User: What is the target, and where does the nanobody sit on it?

Target sequence: MFELPRRRMLKRRNDFQRVYRKGRSLANRYFVLYVFESEELAGRVGFAAGKKLGCAVKRNRVKRLLRESYRLHQQELRPGVALLLVGRQAMLDVKCPVVEKAFISLGRKAGIFKKD

Starting nanobody: QVQLVESGGGLVQPGGSLRLSCAASGRSSFYYLMNWVRQPPGKGLEWVSGISQYGNWKTYADSVEGRFTIIRDNDKKMVYLQMTSLKTEDTAVYYCARDDPESGDFAYEGQGTQVTVSS

Model: The target is the protein component of ribonuclease P from Bacillota. The site spans strand residues, including R24 to A27, V32 and V86, and nearby helices and loops carrying Y20, K52 and R88. Numbering is sequential along each chain rather than following an antibody scheme. All structures and binding outcomes here are computed predictions, not assay results.

User: Does P101A in the binder leave binding intact?

Model: Yes, predicted binding is essentially untouched. P101 rests against target Y20 and V86, while the smaller alanine reaches only Y20. Binder T59 also stops packing against target A27. These losses appear to cost little, and the starting sequence remains the working design.

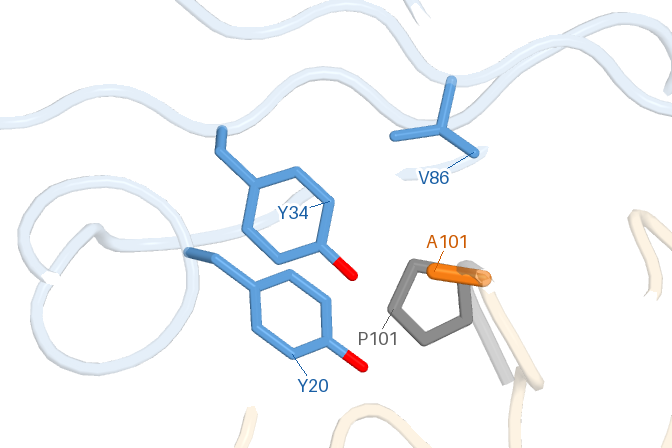
P101A near target Y20, Y34 and V86, with the old side chain gray, the new one orange and target residues blue. Dashes in these pictures mark polar contacts in a single prediction; the description keeps to bonds found in a majority of the models.

User: Does T59Y make the nanobody bind better?

Model: No, it is predicted to bind worse. T59 lies against target L26 and A27 and hydrogen-bonds to the A27 backbone. The tyrosine design has no reliably modelled pose, so it is only an inference that the ring is too large to sit this close to the strand.

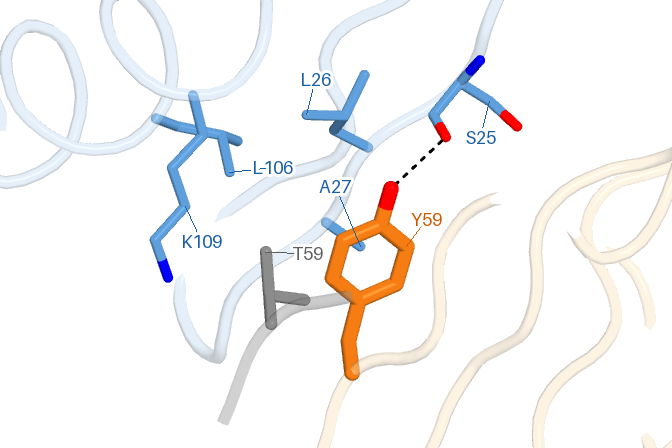
T59Y with target S25, L26, A27, L106 and K109.

User: Does K58W leave binding unchanged?

Model: Yes, the prediction is about the same. The lysine only grazes target K109, and the tryptophan only grazes target L26, suggesting a peripheral position. Neighboring binder W57 gains contact with target S25 without evident benefit, and K58 stays.

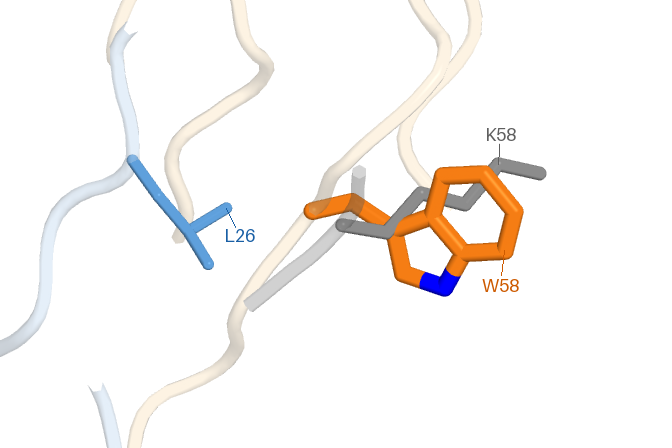
K58W beside target L26.

User: How does binding shift, if at all, with L33F?

Model: Predicted binding shifts downward. L33 fits against target S25 and V32, whereas the phenylalanine design cannot be placed with confidence. Both side chains are hydrophobic, so the larger, flatter shape of the ring may be the difficulty.

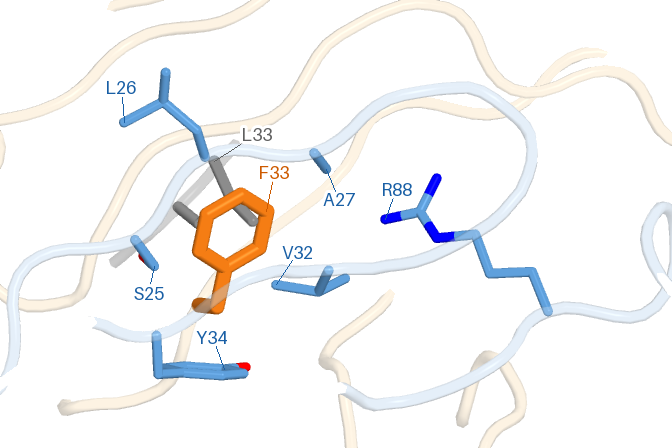
L33F among target S25, V32, Y34 and R88.

User: Does G104Y make this a weaker binder?

Model: Not weaker, just equivalent in the prediction. Glycine merely brushes target G50, while tyrosine lies against target Y20, A48 and V86. Binder D100 and F106 gain backbone hydrogen bonds to target Y20 and K52, respectively. However, binder L33 loses target S25 and binder P101 loses target V86, so gains and losses may cancel. G104 stays.

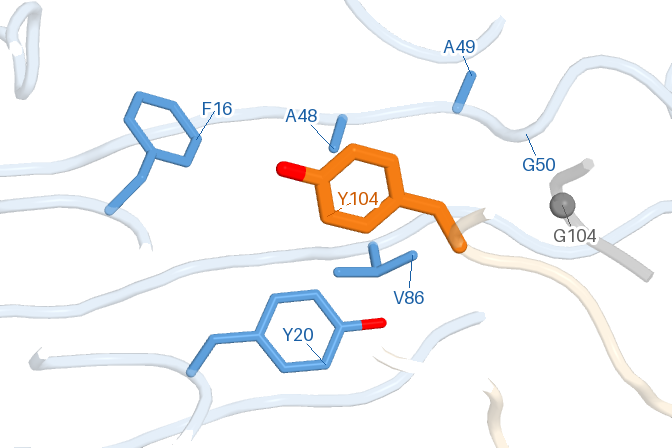
G104Y near target Y20, A48, G50 and V86, with the old binder laid onto the new pose.

User: Compared with the working design, does N56D improve binding?

Model: Yes, predicted binding improves greatly. Asparagine has no stable target contact, but aspartate forms a salt bridge with target R24. The two are nearly the same size, which points to the negative charge as the cause. Binder W57 also gains packing against target S25 and V35, and binder L33 against target L26, although binder Q53 loses its hydrogen bond to the target G23 backbone. N56D joins the working design.

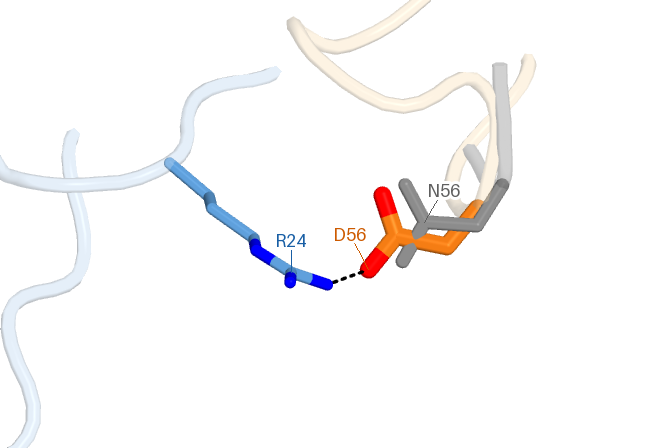
N56D beside target R24.

User: Does D56S leave binding intact?

Model: No, it severely impairs predicted binding. The salt bridge to target R24 disappears, and serine finds no lasting partner. Binder W57 also loses target V35, and hydrogen bonds gained elsewhere do not compensate. With both serine and asparagine far behind aspartate, polarity without charge seems insufficient here.

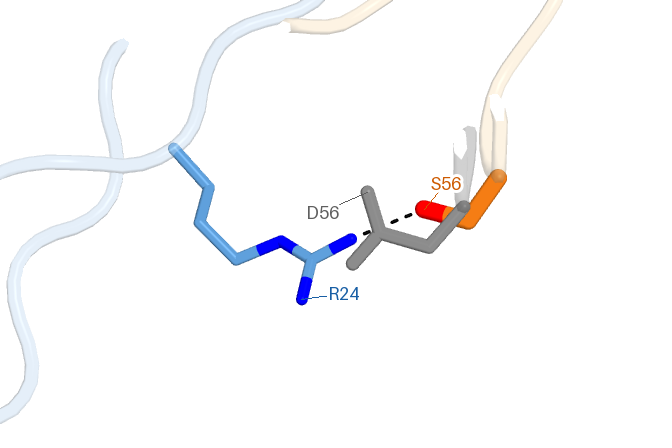
D56S beside target R24.

User: Does D99I make the nanobody bind better?

Model: No, it is predicted to bind far worse. Isoleucine preserves the aspartate's contact with target V32 but cannot form its salt bridge with target R88, probably leaving that arginine's charge poorly balanced. Binder L33 and P101 also lose their respective contacts with target V32 and V86.

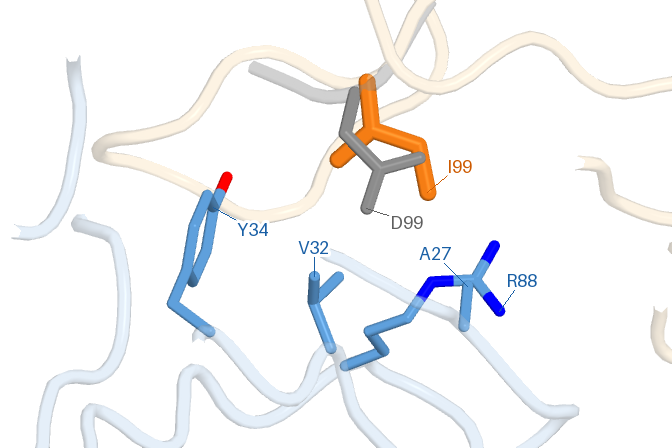
D99I with target A27, V32, Y34 and R88.

User: Does T59R leave binding unchanged?

Model: No, computed binding drops sharply. In the working design, T59 touches target L26 and K109 and hydrogen-bonds to the target A27 backbone. The arginine design gives no trustworthy pose. As with tyrosine, bulk may be to blame, and a positive charge near K109 could add to the penalty.

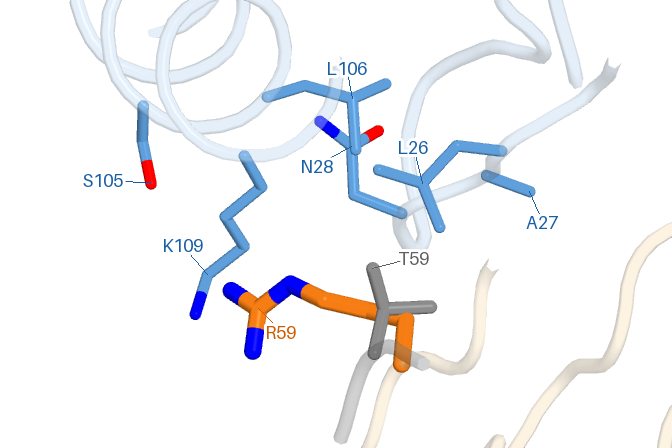
T59R with target L26, A27, N28 and K109.

User: How does binding shift, if at all, with S103N?

Model: It shifts upward in the prediction. Serine and asparagine both lie against target K52 and make a backbone-to-backbone hydrogen bond with it, so the contacts do not explain the gain. The working design now carries N56D/S103N.

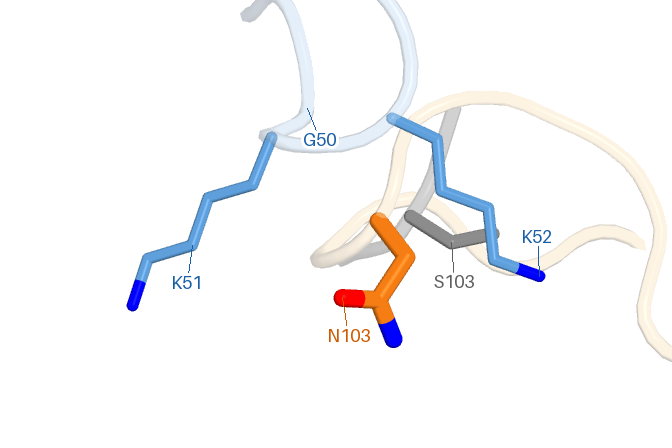
S103N alongside target G50, K51 and K52.

User: Does N103D weaken binding?

Model: No, predicted binding is equivalent. Aspartate still rests against target K52 but loses the backbone hydrogen bond, while binder P101 gains contact with target Y34. No salt bridge appears, so an acid beside a lysine need not pair with it. N103 stays.

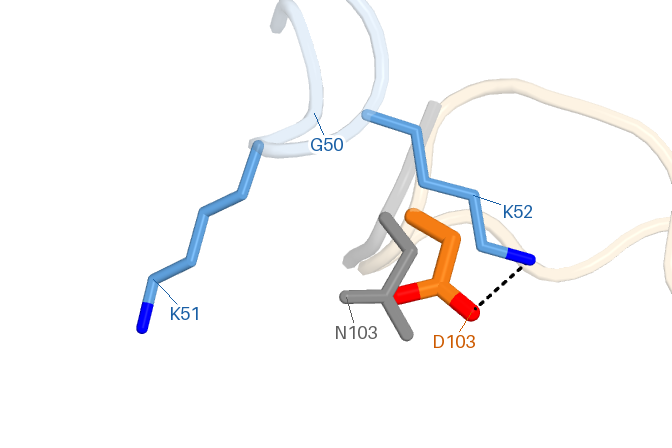
N103D alongside target G50, K51 and K52.

User: Does D99T improve on the working design?

Model: No, predicted binding declines. The salt bridge with target R88 gives way to glancing contacts with target V32, Y34 and R88. Among other shifts, binder Y31 loses its hold on target K22. Neither polar threonine nor hydrophobic isoleucine replaces the aspartate, which suggests that its charge matters.

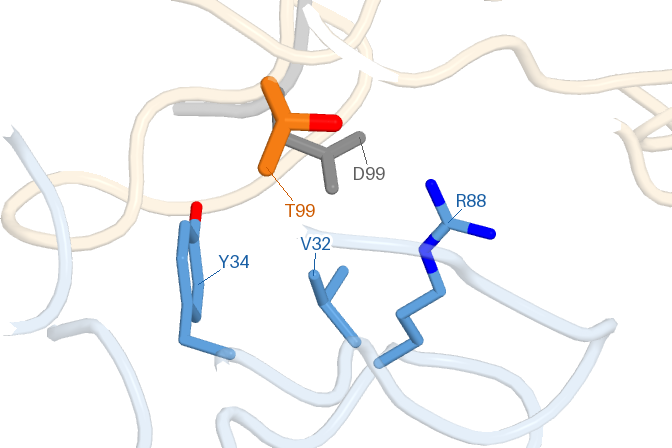
D99T with target V32, Y34 and R88.

User: Does binding stay intact with W57G?

Model: No, the substitution impairs modelled binding. The tryptophan spreads across target R24, S25, L26, V35 and A110, whereas glycine scarcely reaches L26. Losing that broad cover is the likely cause, and binder Y31 and L33 also lose their respective contacts with target K22 and V32.

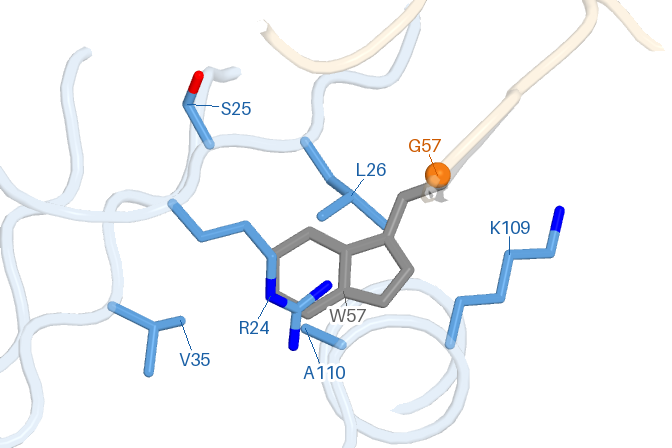
W57G with target R24, S25, L26, V35 and A110.

User: Does Y54D make the nanobody bind better?

Model: Yes, predicted binding goes up. Tyrosine leans against target R24, and aspartate keeps that contact while adding a salt bridge, joining binder D56 at the same arginine. Either the new charge or the removal of the ring could be responsible. Y54D is carried into the working design.

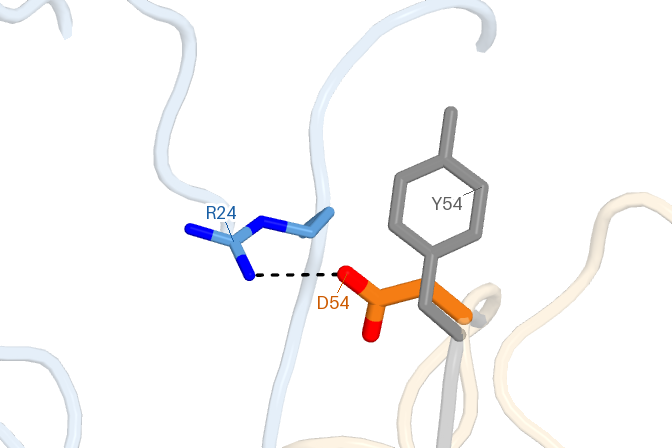
Y54D beside target R24.

User: Does Q53V leave binding unchanged?

Model: No, predicted binding falls steeply. Q53 lies along target R24 and hydrogen-bonds to both the backbone and side chain of target S25. Valine is shorter, lacks the amide and makes no persistent contact. Binder Y31 also loses contacts with target K22 and G23, so the glutamine may help seat its neighbors as well.

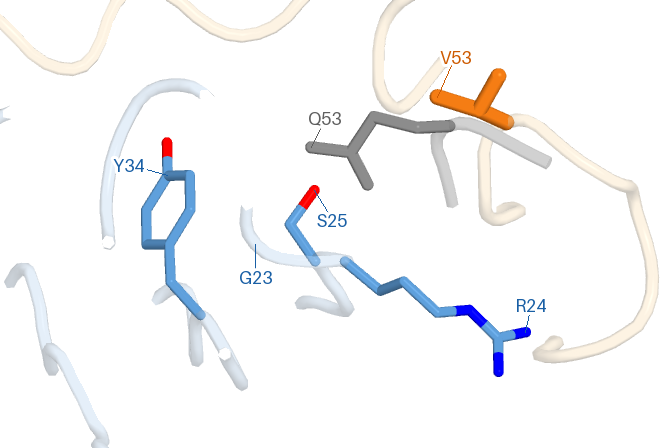
Q53V with target G23, R24, S25 and Y34.

User: How does binding shift, if at all, with D54N?

Model: It does not shift appreciably in the prediction. Asparagine gives up the salt bridge and only skims target R24, while binder E102 gains a salt bridge with target R13. That new pair may compensate, or the advantage over tyrosine may come from a smaller polar side chain rather than from charge. D54 stays.

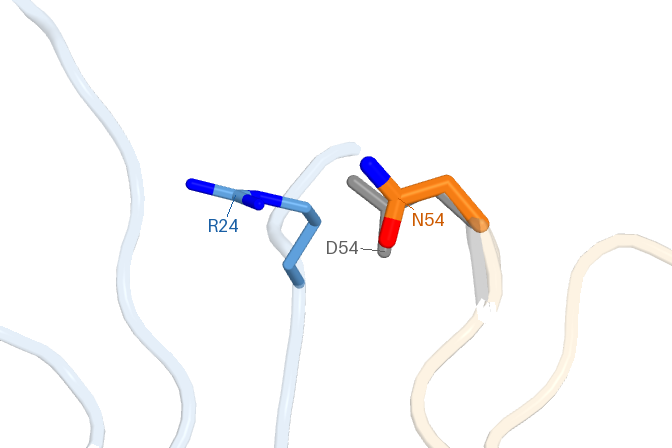
D54N beside target R24.

User: Does P101W make this a weaker binder?

Model: Not weaker, just comparable as computed. Tryptophan keeps the proline's contacts with target Y20 and V86, adds target R13 and F16, and hydrogen-bonds to target Q17. Binder R98 and D99 also gain hydrogen bonds to Y20. The contacts do not explain why this brings no benefit, and P101 stays.

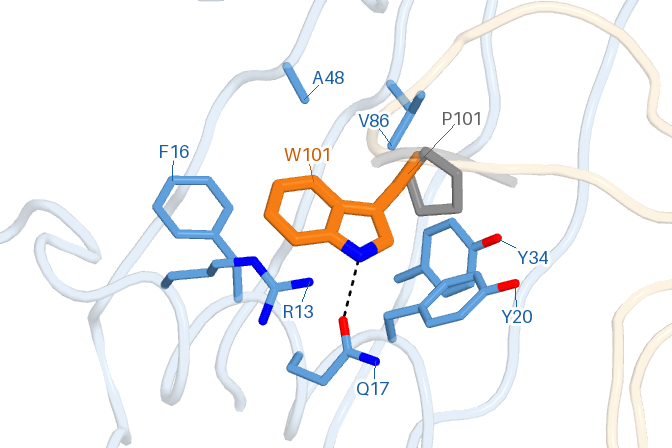
P101W among target R13, F16, Q17, Y20 and V86.

User: Which design is best overall?

Model: The Y54D/N56D/S103N design is predicted to bind far better than the start, and its interface is modelled with confidence.

Final sequence: QVQLVESGGGLVQPGGSLRLSCAASGRSSFYYLMNWVRQPPGKGLEWVSGISQDGDWKTYADSVEGRFTIIRDNDKKMVYLQMTSLKTEDTAVYYCARDDPENGDFAYEGQGTQVTVSS

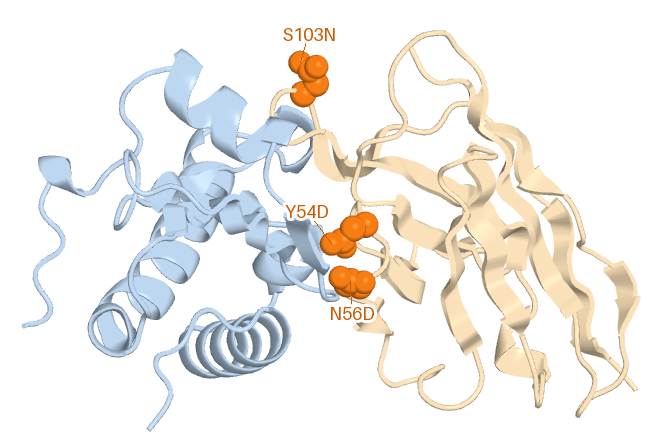
The whole final complex, with the target pale blue, the binder pale orange and the Y54D/N56D/S103N side chains as orange spheres.

User: What does this target want from a binder?

Model: The predictions favor acidic partners for target R24 and R88, supplied by binder D56 and D99. Along the target strand from R24 to A27, they favor hydrogen bonds from binder Q53 and T59, a broad aromatic face at W57 and a moderately sized aliphatic side chain at L33. Binder Y31, N35, W47 and F106 also contact the target, but no substitution tests them.

At binder positions 54 and 103, aspartate and asparagine fare similarly, so charge seems optional. Positions 58, 101 and 104 tolerate large rings without predicted gain, showing that added contact alone need not help. The predictions argue against neutralizing binder D56 or D99, enlarging L33 or T59, trading the Q53 amide for a short hydrophobic group, or stripping away the W57 ring.